# Interface changes in a minibinder against a Corynebacterium DUF306 protein

The binder covers a surface of the Corynebacterium DUF306 domain-containing protein where loops meet a helix, combining a nonpolar patch with polar and acidic side chains. All structures and binding outcomes here are computer predictions, not measurements.

Target sequence: MRTPVRGTGVVTVLVTSALLLTACGDDDRAPADVTDIRWQVTAVGDASFAAAAQARTWLALGANSFTGSSGCVQFTGTLDWSGSGDSATVTFSDIATRTDGSCIPGDEFNAGQITDLLDDGPLRWTYNDANTLRHLRLWVDGDPSNGISFAG

Starting binder, 89 residues: SYYEEARQALLELRYLYPFIQRYRRNNPAGTPKYRKQVRKFQDLLRAFRRQLQRLQRARGQLSPAARRLLRQAQQQLRKLERLVREMAQ

Predicted structure:
């Protein structure tokens, strides 16, 4: 004869399920228009990269991680998308670099420019695709000239 | 080819001069951020110096056009080194 256990077990399962759904839903904050795209870096700070540098520097932004390259230098790390609208930010952490192969002058310099900007705490961001070219910009909150610009 | 390498180095060194001057104008000297950036400029110029020294050691294999580009790149590098030295003071 079956003896079903009720009450306390059901309440515990419901609480656990709600917590799991909330944690699993954080990927919905990753902006679909900017994730899983190979973003070519066009500028860091207030200076545009030369065309040859732009051809060698890129980031790909995921929901929770990023990868990228500056020629011989490869980047990886963690990112966290937070907030919405005017309060939306992205934070980069656990930024690691690895050098593969031979560098040309500029590869490591551009890597340092990029990684130092990313490591400056929460970045505000905007996205624009009005002219058949997609543009992304990230900047240090409170310091709009301290940013990184992309085309994708 | 040595010609394309010299040409590319010259173009990049010419691009860097206004880039570094703009940084100098727009950022306060003597801050930790400024000093860190000056060190990055120094490291970049050392990398170009190594590249141009390698081309100079191969000078006997360079065409006359490549030698002219190398001389121009060396001149531009010295100009940049003076600028960054001033920024480091």
């Amino acid at each position: 004869m079956r003896t079903p256990v009720r009450g306390t077990g059901v309440v515990t399962v419901l609480v656990t399920s709600a917590l799991l759904l909330t944690a699993c839903g954080d990927d919905d904050r990753a902006p679909a228009d900017v994730t899983d795209i190979r973003w070519q870096v066009t500028a860091v700070g207030d200076a545009s990269f030369a065309a040859a540098a732009q051809a060698r520097t890129w980031l790909a932004l995921g929901a929770n991680s990023f990868t990228g390259s500056s020629g011989c230098v490869q980047f990886t790390g963690t990112l966290d998308w937070s907030g919405s609208g005017d309060s939306a930010t992205v934070t980069f952490s656990d930024i690691a670099t690895r050098t593969d192969g031979s560098c040309i002058p500029g590869d490591e310099f551009n890597a340092g420019q990029i990684t130092d900007l990313l490591d400056d705490g929460p970045l505000r961001w905007t996205y624009n695709d009005a002219n058949t070219l997609r543009h992304l910009r990230l900047w240090v909150d409170g310091d709009p000239s301290n940013g990184i610009s992309f085309a994708g | 080819s040595y010609y394309e390498e010299a040409r590319q180095a010259l173009l990049e060194l010419r691009y860097l001069y206004p880039f570094i001057q703009r940084y100098r104008r727009n950022n306060p000297a003597g801050t930790p951020k400024y000093r860190k950036q000056v060190r990055k400029f120094q490291d970049l110029l050392r990398a170009f110096r190594r590249q141009l020294q390698r081309l100079q050691r191969a000078r006997g294999q360079l065409s006359p056009a490549a030698r002219r580009l190398l001389r121009q790149a060396q001149q531009q590098l010295r100009k940049l080194e003076r600028l960054v030295r001033e920024m480091a003071q």

Binder helix 1 runs along the target loop from D46 to A50 and reaches target F109. Binder helix 2 covers target P105 and the helical residues F109, G112, Q113 and D116. Each candidate is made from the running best, initially the starting binder, and compared with it.

## E12→D and F48→W

Binder E12, on helix 1, grazes target A52 and P105, while binder F48, on helix 2, rests against P105. Were the binder to take on both changes, the predicted result would be a large improvement in binding, so both are carried forward. D12 grazes only A52, and W48 keeps the proline contact. The broader ring may cover the proline better, but neither change can be credited alone.

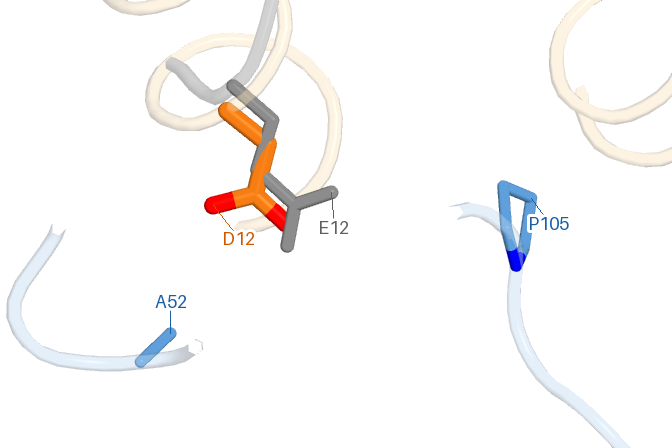
E12→D near target A52 and P105, with the old side chain gray, the new one orange and target residues blue. Dashes in these pictures mark polar contacts in a single prediction; the discussion ignores those that don't recur across predictions.

## R22→D

Binder R22, on helix 1, lies against target D46 and forms a salt bridge with it. Versus the running best, R22→D is predicted to bind worse and is dropped. D22 has no lasting target contact, although binder L44 gains one with target P105. The likely cost is exchanging a favorable charge pair for two neighboring acids.

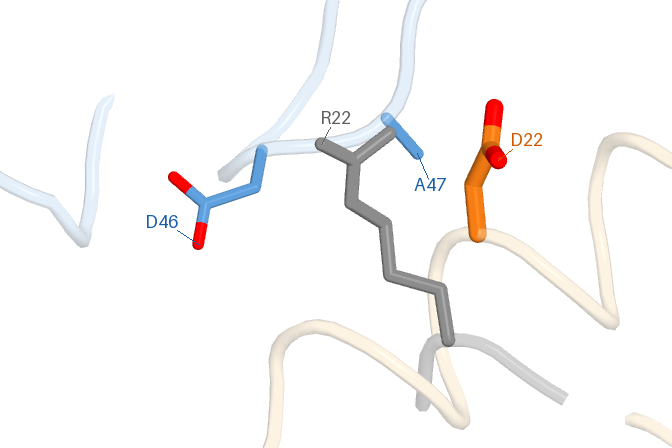
R22→D beside target D46 and A47.

## Q37→T

Binder Q37, on helix 2, hydrogen-bonds to target Q113. In our computational screen, Q37→T is predicted to weaken binding greatly, so glutamine stays. No reliable bound arrangement emerges. Threonine is also polar, but is probably too short to reach Q113.

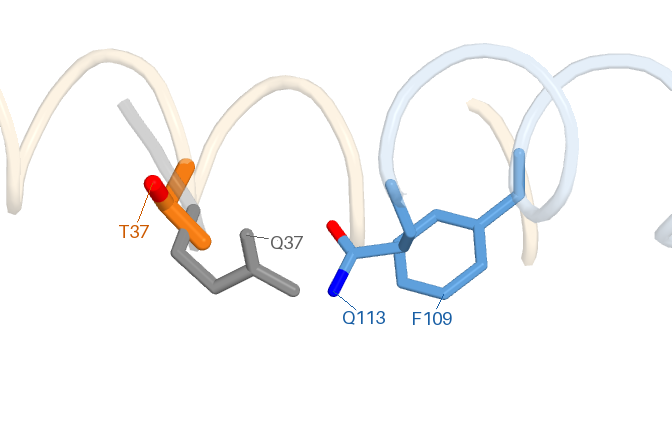
Q37→T with target F109 and Q113.

## F41→L

Binder F41, on helix 2, sits against target F109. For the F41→L candidate, we'd expect binding to be stronger than the running best's, and the change is kept. L41 still contacts F109, while binder Y15 loses its packing against target F49. A smaller nonpolar side chain may fit more easily beside F109, though the contacts alone do not explain the gain.

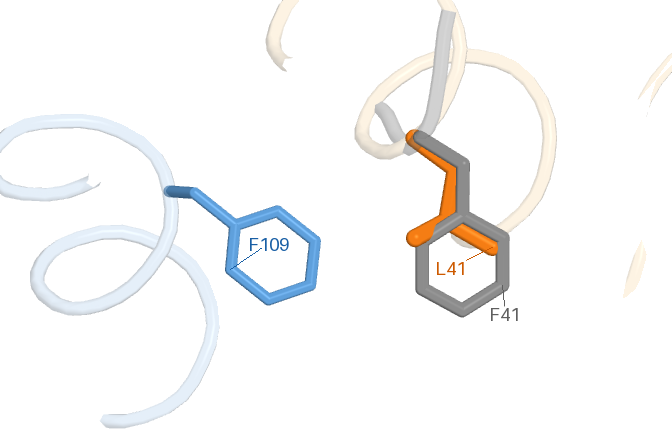
F41→L beside target F109.

## Q37→N and A47→S

On binder helix 2, Q37 hydrogen-bonds to target Q113 and A47 touches target P105. Were the binder to adopt both changes, the computed result would be a large loss of binding, and neither is kept. The candidate cannot be placed on the target with confidence. Asparagine, like threonine, shortens position 37, which again suggests that reach matters, but a polar serine beside the proline may also contribute.

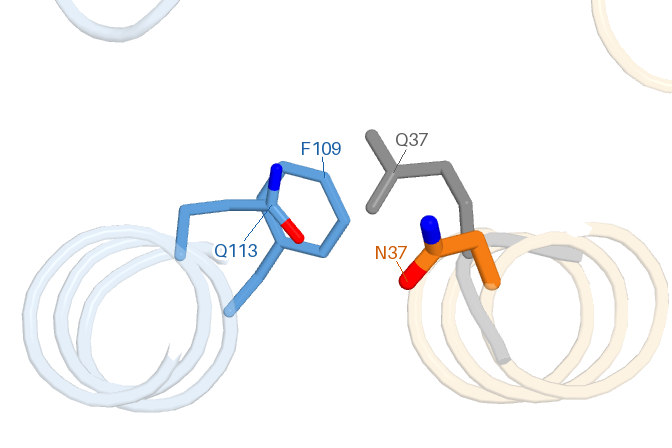
Q37→N with target F109 and Q113.

## R22→I and Q51→R

Binder R22 now hydrogen-bonds to the backbone of target D46 and lies against target D46 and A47. Binder Q51, on helix 2, contacts target P105. Versus the running best, this pair is predicted to bind far worse and is discarded. I22 and R51 preserve the packing, but the hydrogen bonds to D46 from binder positions 22 and 26 disappear. That loss is a plausible cause, although R51's share is unknown.

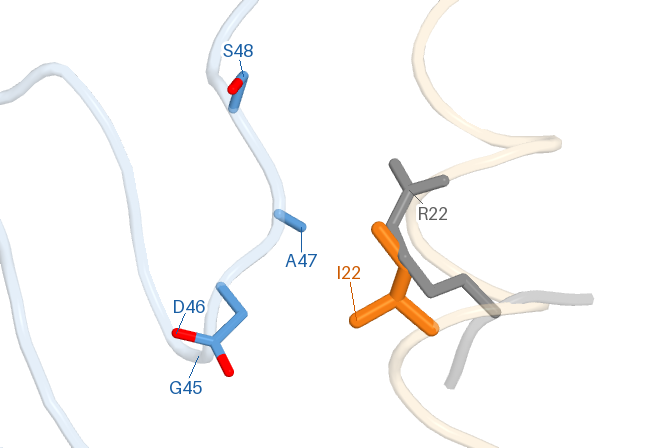
R22→I with target G45, D46, A47 and S48.

## Y15→L

Binder Y15, on helix 1, hydrogen-bonds to the backbone of target S48 and leans on target A50. In our screen, Y15→L is predicted to leave binding about unchanged, and the running best stands. L15 keeps the A50 contact without the hydrogen bond, suggesting that nonpolar packing is enough here.

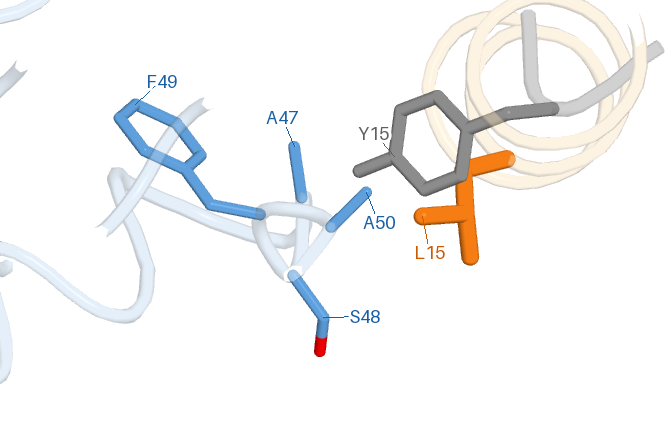
Y15→L with target A47, S48, F49 and A50.

## L44→S

Binder L44, on helix 2, packs against target F109. For the L44→S candidate, we'd expect much weaker binding than the running best's, so leucine remains. The modelled complex is too uncertain to assign contacts. A small, polar serine probably leaves part of the aromatic ring uncovered.

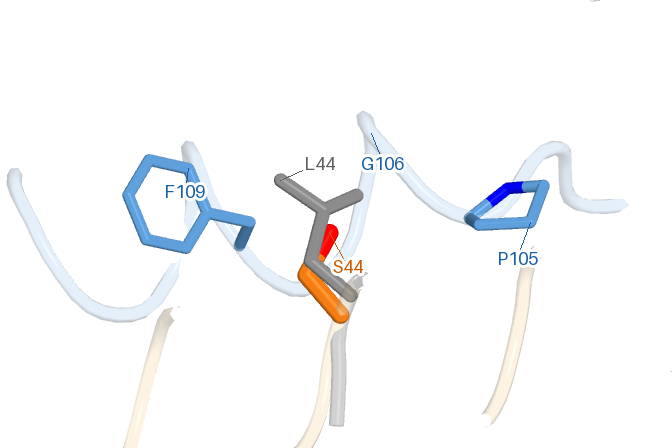
L44→S with target P105, G106 and F109.

## K36→M and A47→P

On binder helix 2, K36 forms a salt bridge with target D116 and A47 touches target P105. Were both changes made, predicted binding would fall sharply, and the pair is set aside. No dependable pose is found. Methionine removes a positive charge and proline tends to disrupt a helix, so either could be responsible.

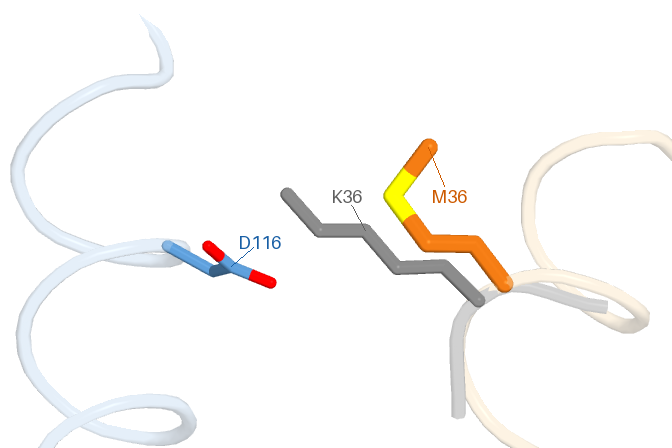
K36→M near target D116, with the candidate laid onto the earlier design's pose.

## R22→H and K40→W

Binder R22 contacts target D46 and A47, with a hydrogen bond to the D46 backbone. Binder K40, on helix 2, lies across target F109 and G112, hydrogen-bonds to the G112 backbone and pairs with the charge of target D116. Versus the running best, the candidate is modelled to bind worse and is not kept.

H22 retains the D46 contacts but loses target A47, and W40 keeps only the packing. Binder N26 loses its bond to D46, while binder L44 gains contact with target P105. The lost polar interactions probably outweigh that gain, though the two changes cannot be separated.

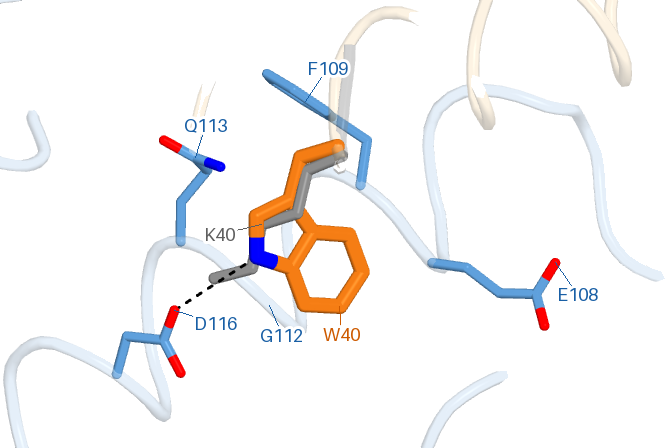
K40→W with target E108, F109, G112, Q113 and D116.

## F19→L

Binder F19, on helix 1, touches both target A47 and target F109. Our screen predicts that F19→L weakens binding greatly, so phenylalanine stays. The candidate has no trustworthy placement on the target. Leucine is nonpolar too, but may lack the size and flat face needed to span the target's loop and helix.

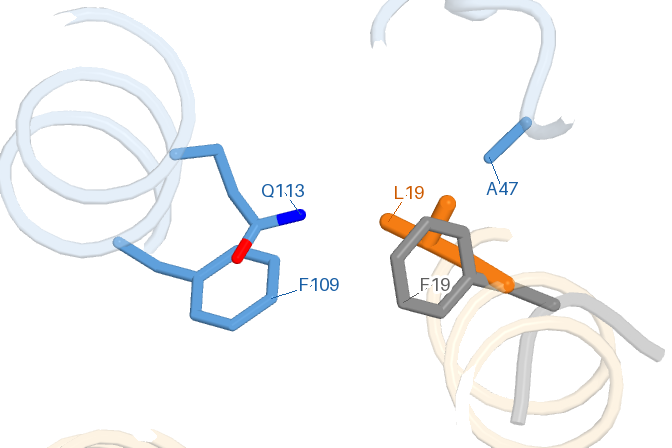
F19→L with target A47, F109 and Q113.

## L16→Y

Binder L16, on helix 1, makes no consistent contact with the target. For the L16→Y candidate, we'd expect stronger binding than the running best's, and the change is carried forward. Y16 reaches target F109. The longer aromatic side chain probably adds to the nonpolar enclosure around that ring.

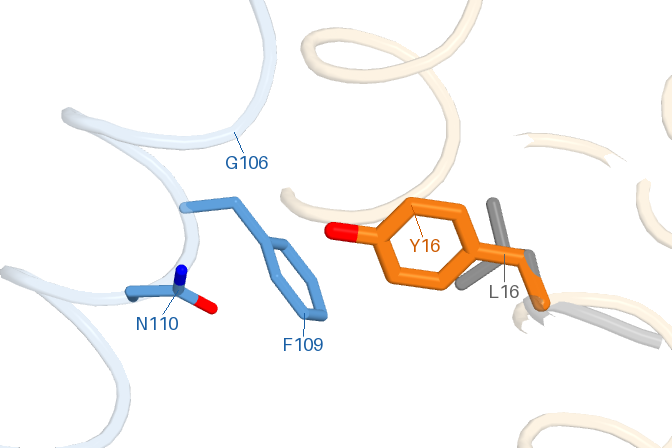
L16→Y with target G106, F109 and N110.

## F19→R and Q76→E

Binder F19 spans target A47 and F109, whereas binder Q76, on helix 3, has no regular target contact. Were the binder to take on both changes, the expected result would be a large loss of binding, and neither is adopted. The bound geometry is uncertain. A charge at the nonpolar position 19 seems the likelier cause, but this pair does not isolate it.

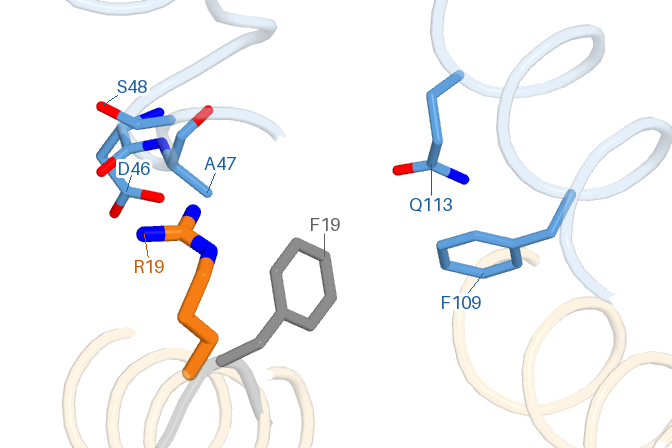
F19→R with target D46, A47, S48, F109 and Q113, the candidate laid onto the earlier design's pose.

## F19→R

Here binder F19, with its contacts to target A47 and F109, is changed alone. Versus the running best, F19→R is predicted to bind far worse and is rejected. Again no reliable complex emerges, so arginine is sufficient for a large loss without Q76→E. Together with the leucine result, this suggests that the position needs aromatic shape as well as nonpolar character.

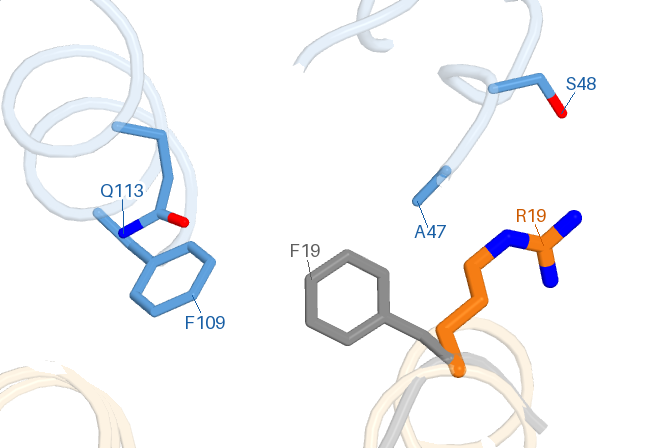
F19→R with target A47, S48, F109 and Q113.

## K40→R and L44→K

Binder K40 engages target F109, G112 and D116, and binder L44 also rests on F109. In our screen, the pair is predicted to weaken binding greatly and is dropped. R40 keeps only the D116 salt bridge, K44 forms one with target E108, and the binder shifts. Binder D12, Y15 and Y16 now meet target P105, while Y15 leaves target S48 and A50, and binder R22 stops packing against target D46. The added salt bridge apparently cannot repay the contacts lost at F109 and along the loop.

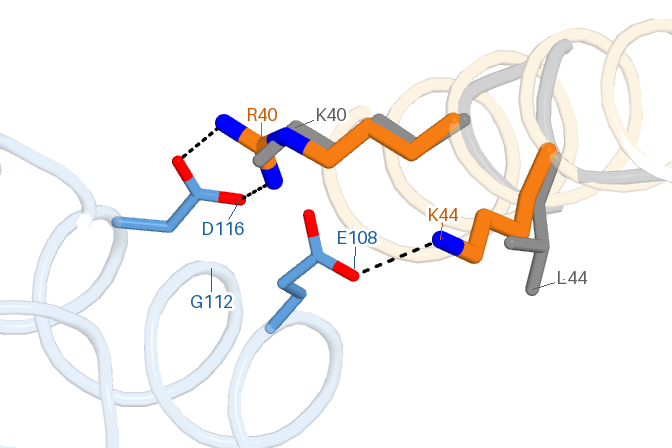
K40→R and L44→K with target E108, G112 and D116, the old binder laid onto the new pose.

## Q8→L and N26→P

On binder helix 1, Q8 brushes target A52 and N26 hydrogen-bonds to target D46. For this candidate, we'd expect binding to be much weaker than the running best's, and it is not retained. L8 only skims target I104, and P26 makes marginal contact with D46. The lost hydrogen bond or a helix distorted by proline may explain the result, though an effect of L8 is not excluded.

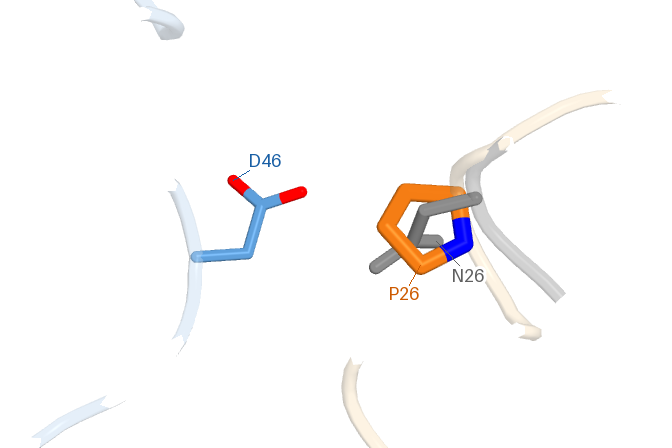
N26→P beside target D46.

## The design with E12→D, L16→Y, F41→L and F48→W

The overall best carries these four changes. It is predicted to bind far better than the starting binder, and its interface is modelled with confidence.

Final sequence: SYYEEARQALLDLRYYYPFIQRYRRNNPAGTPKYRKQVRKLQDLLRAWRRQLQRLQRARGQLSPAARRLLRQAQQQLRKLERLVREMAQ

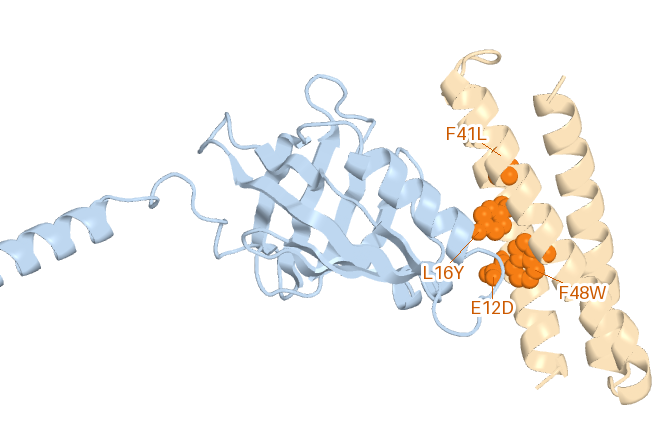
The whole final complex, with the target pale blue, the binder pale orange and side chains that differ from the start as orange spheres.

The predictions favor a nonpolar enclosure around target F109, made from binder F19, Y16, L41, L44 and the carbon chain of K40. Shape appears to matter at each site: an aromatic ring outperforms leucine at positions 16 and 19, whereas leucine outperforms phenylalanine at 41. Target P105 is covered by binder A47, W48 and Q51, with tryptophan supported only in combination with binder D12.

Around this core, the predictions favor polar side chains that reach their partners: binder R22 and N26 for target D46, binder Q37 for target Q113, and binder K36 and K40 for target D116. The evidence for positions 26, 36 and 40 comes only from paired changes. Binder position 15 accepts either tyrosine or leucine.

The best-predicted designs avoid an acid at binder position 22, a shorter side chain at 37, and polar or charged replacements at 19 and 44. They also avoid proline in the interface helices, although each proline here is tested alongside another change.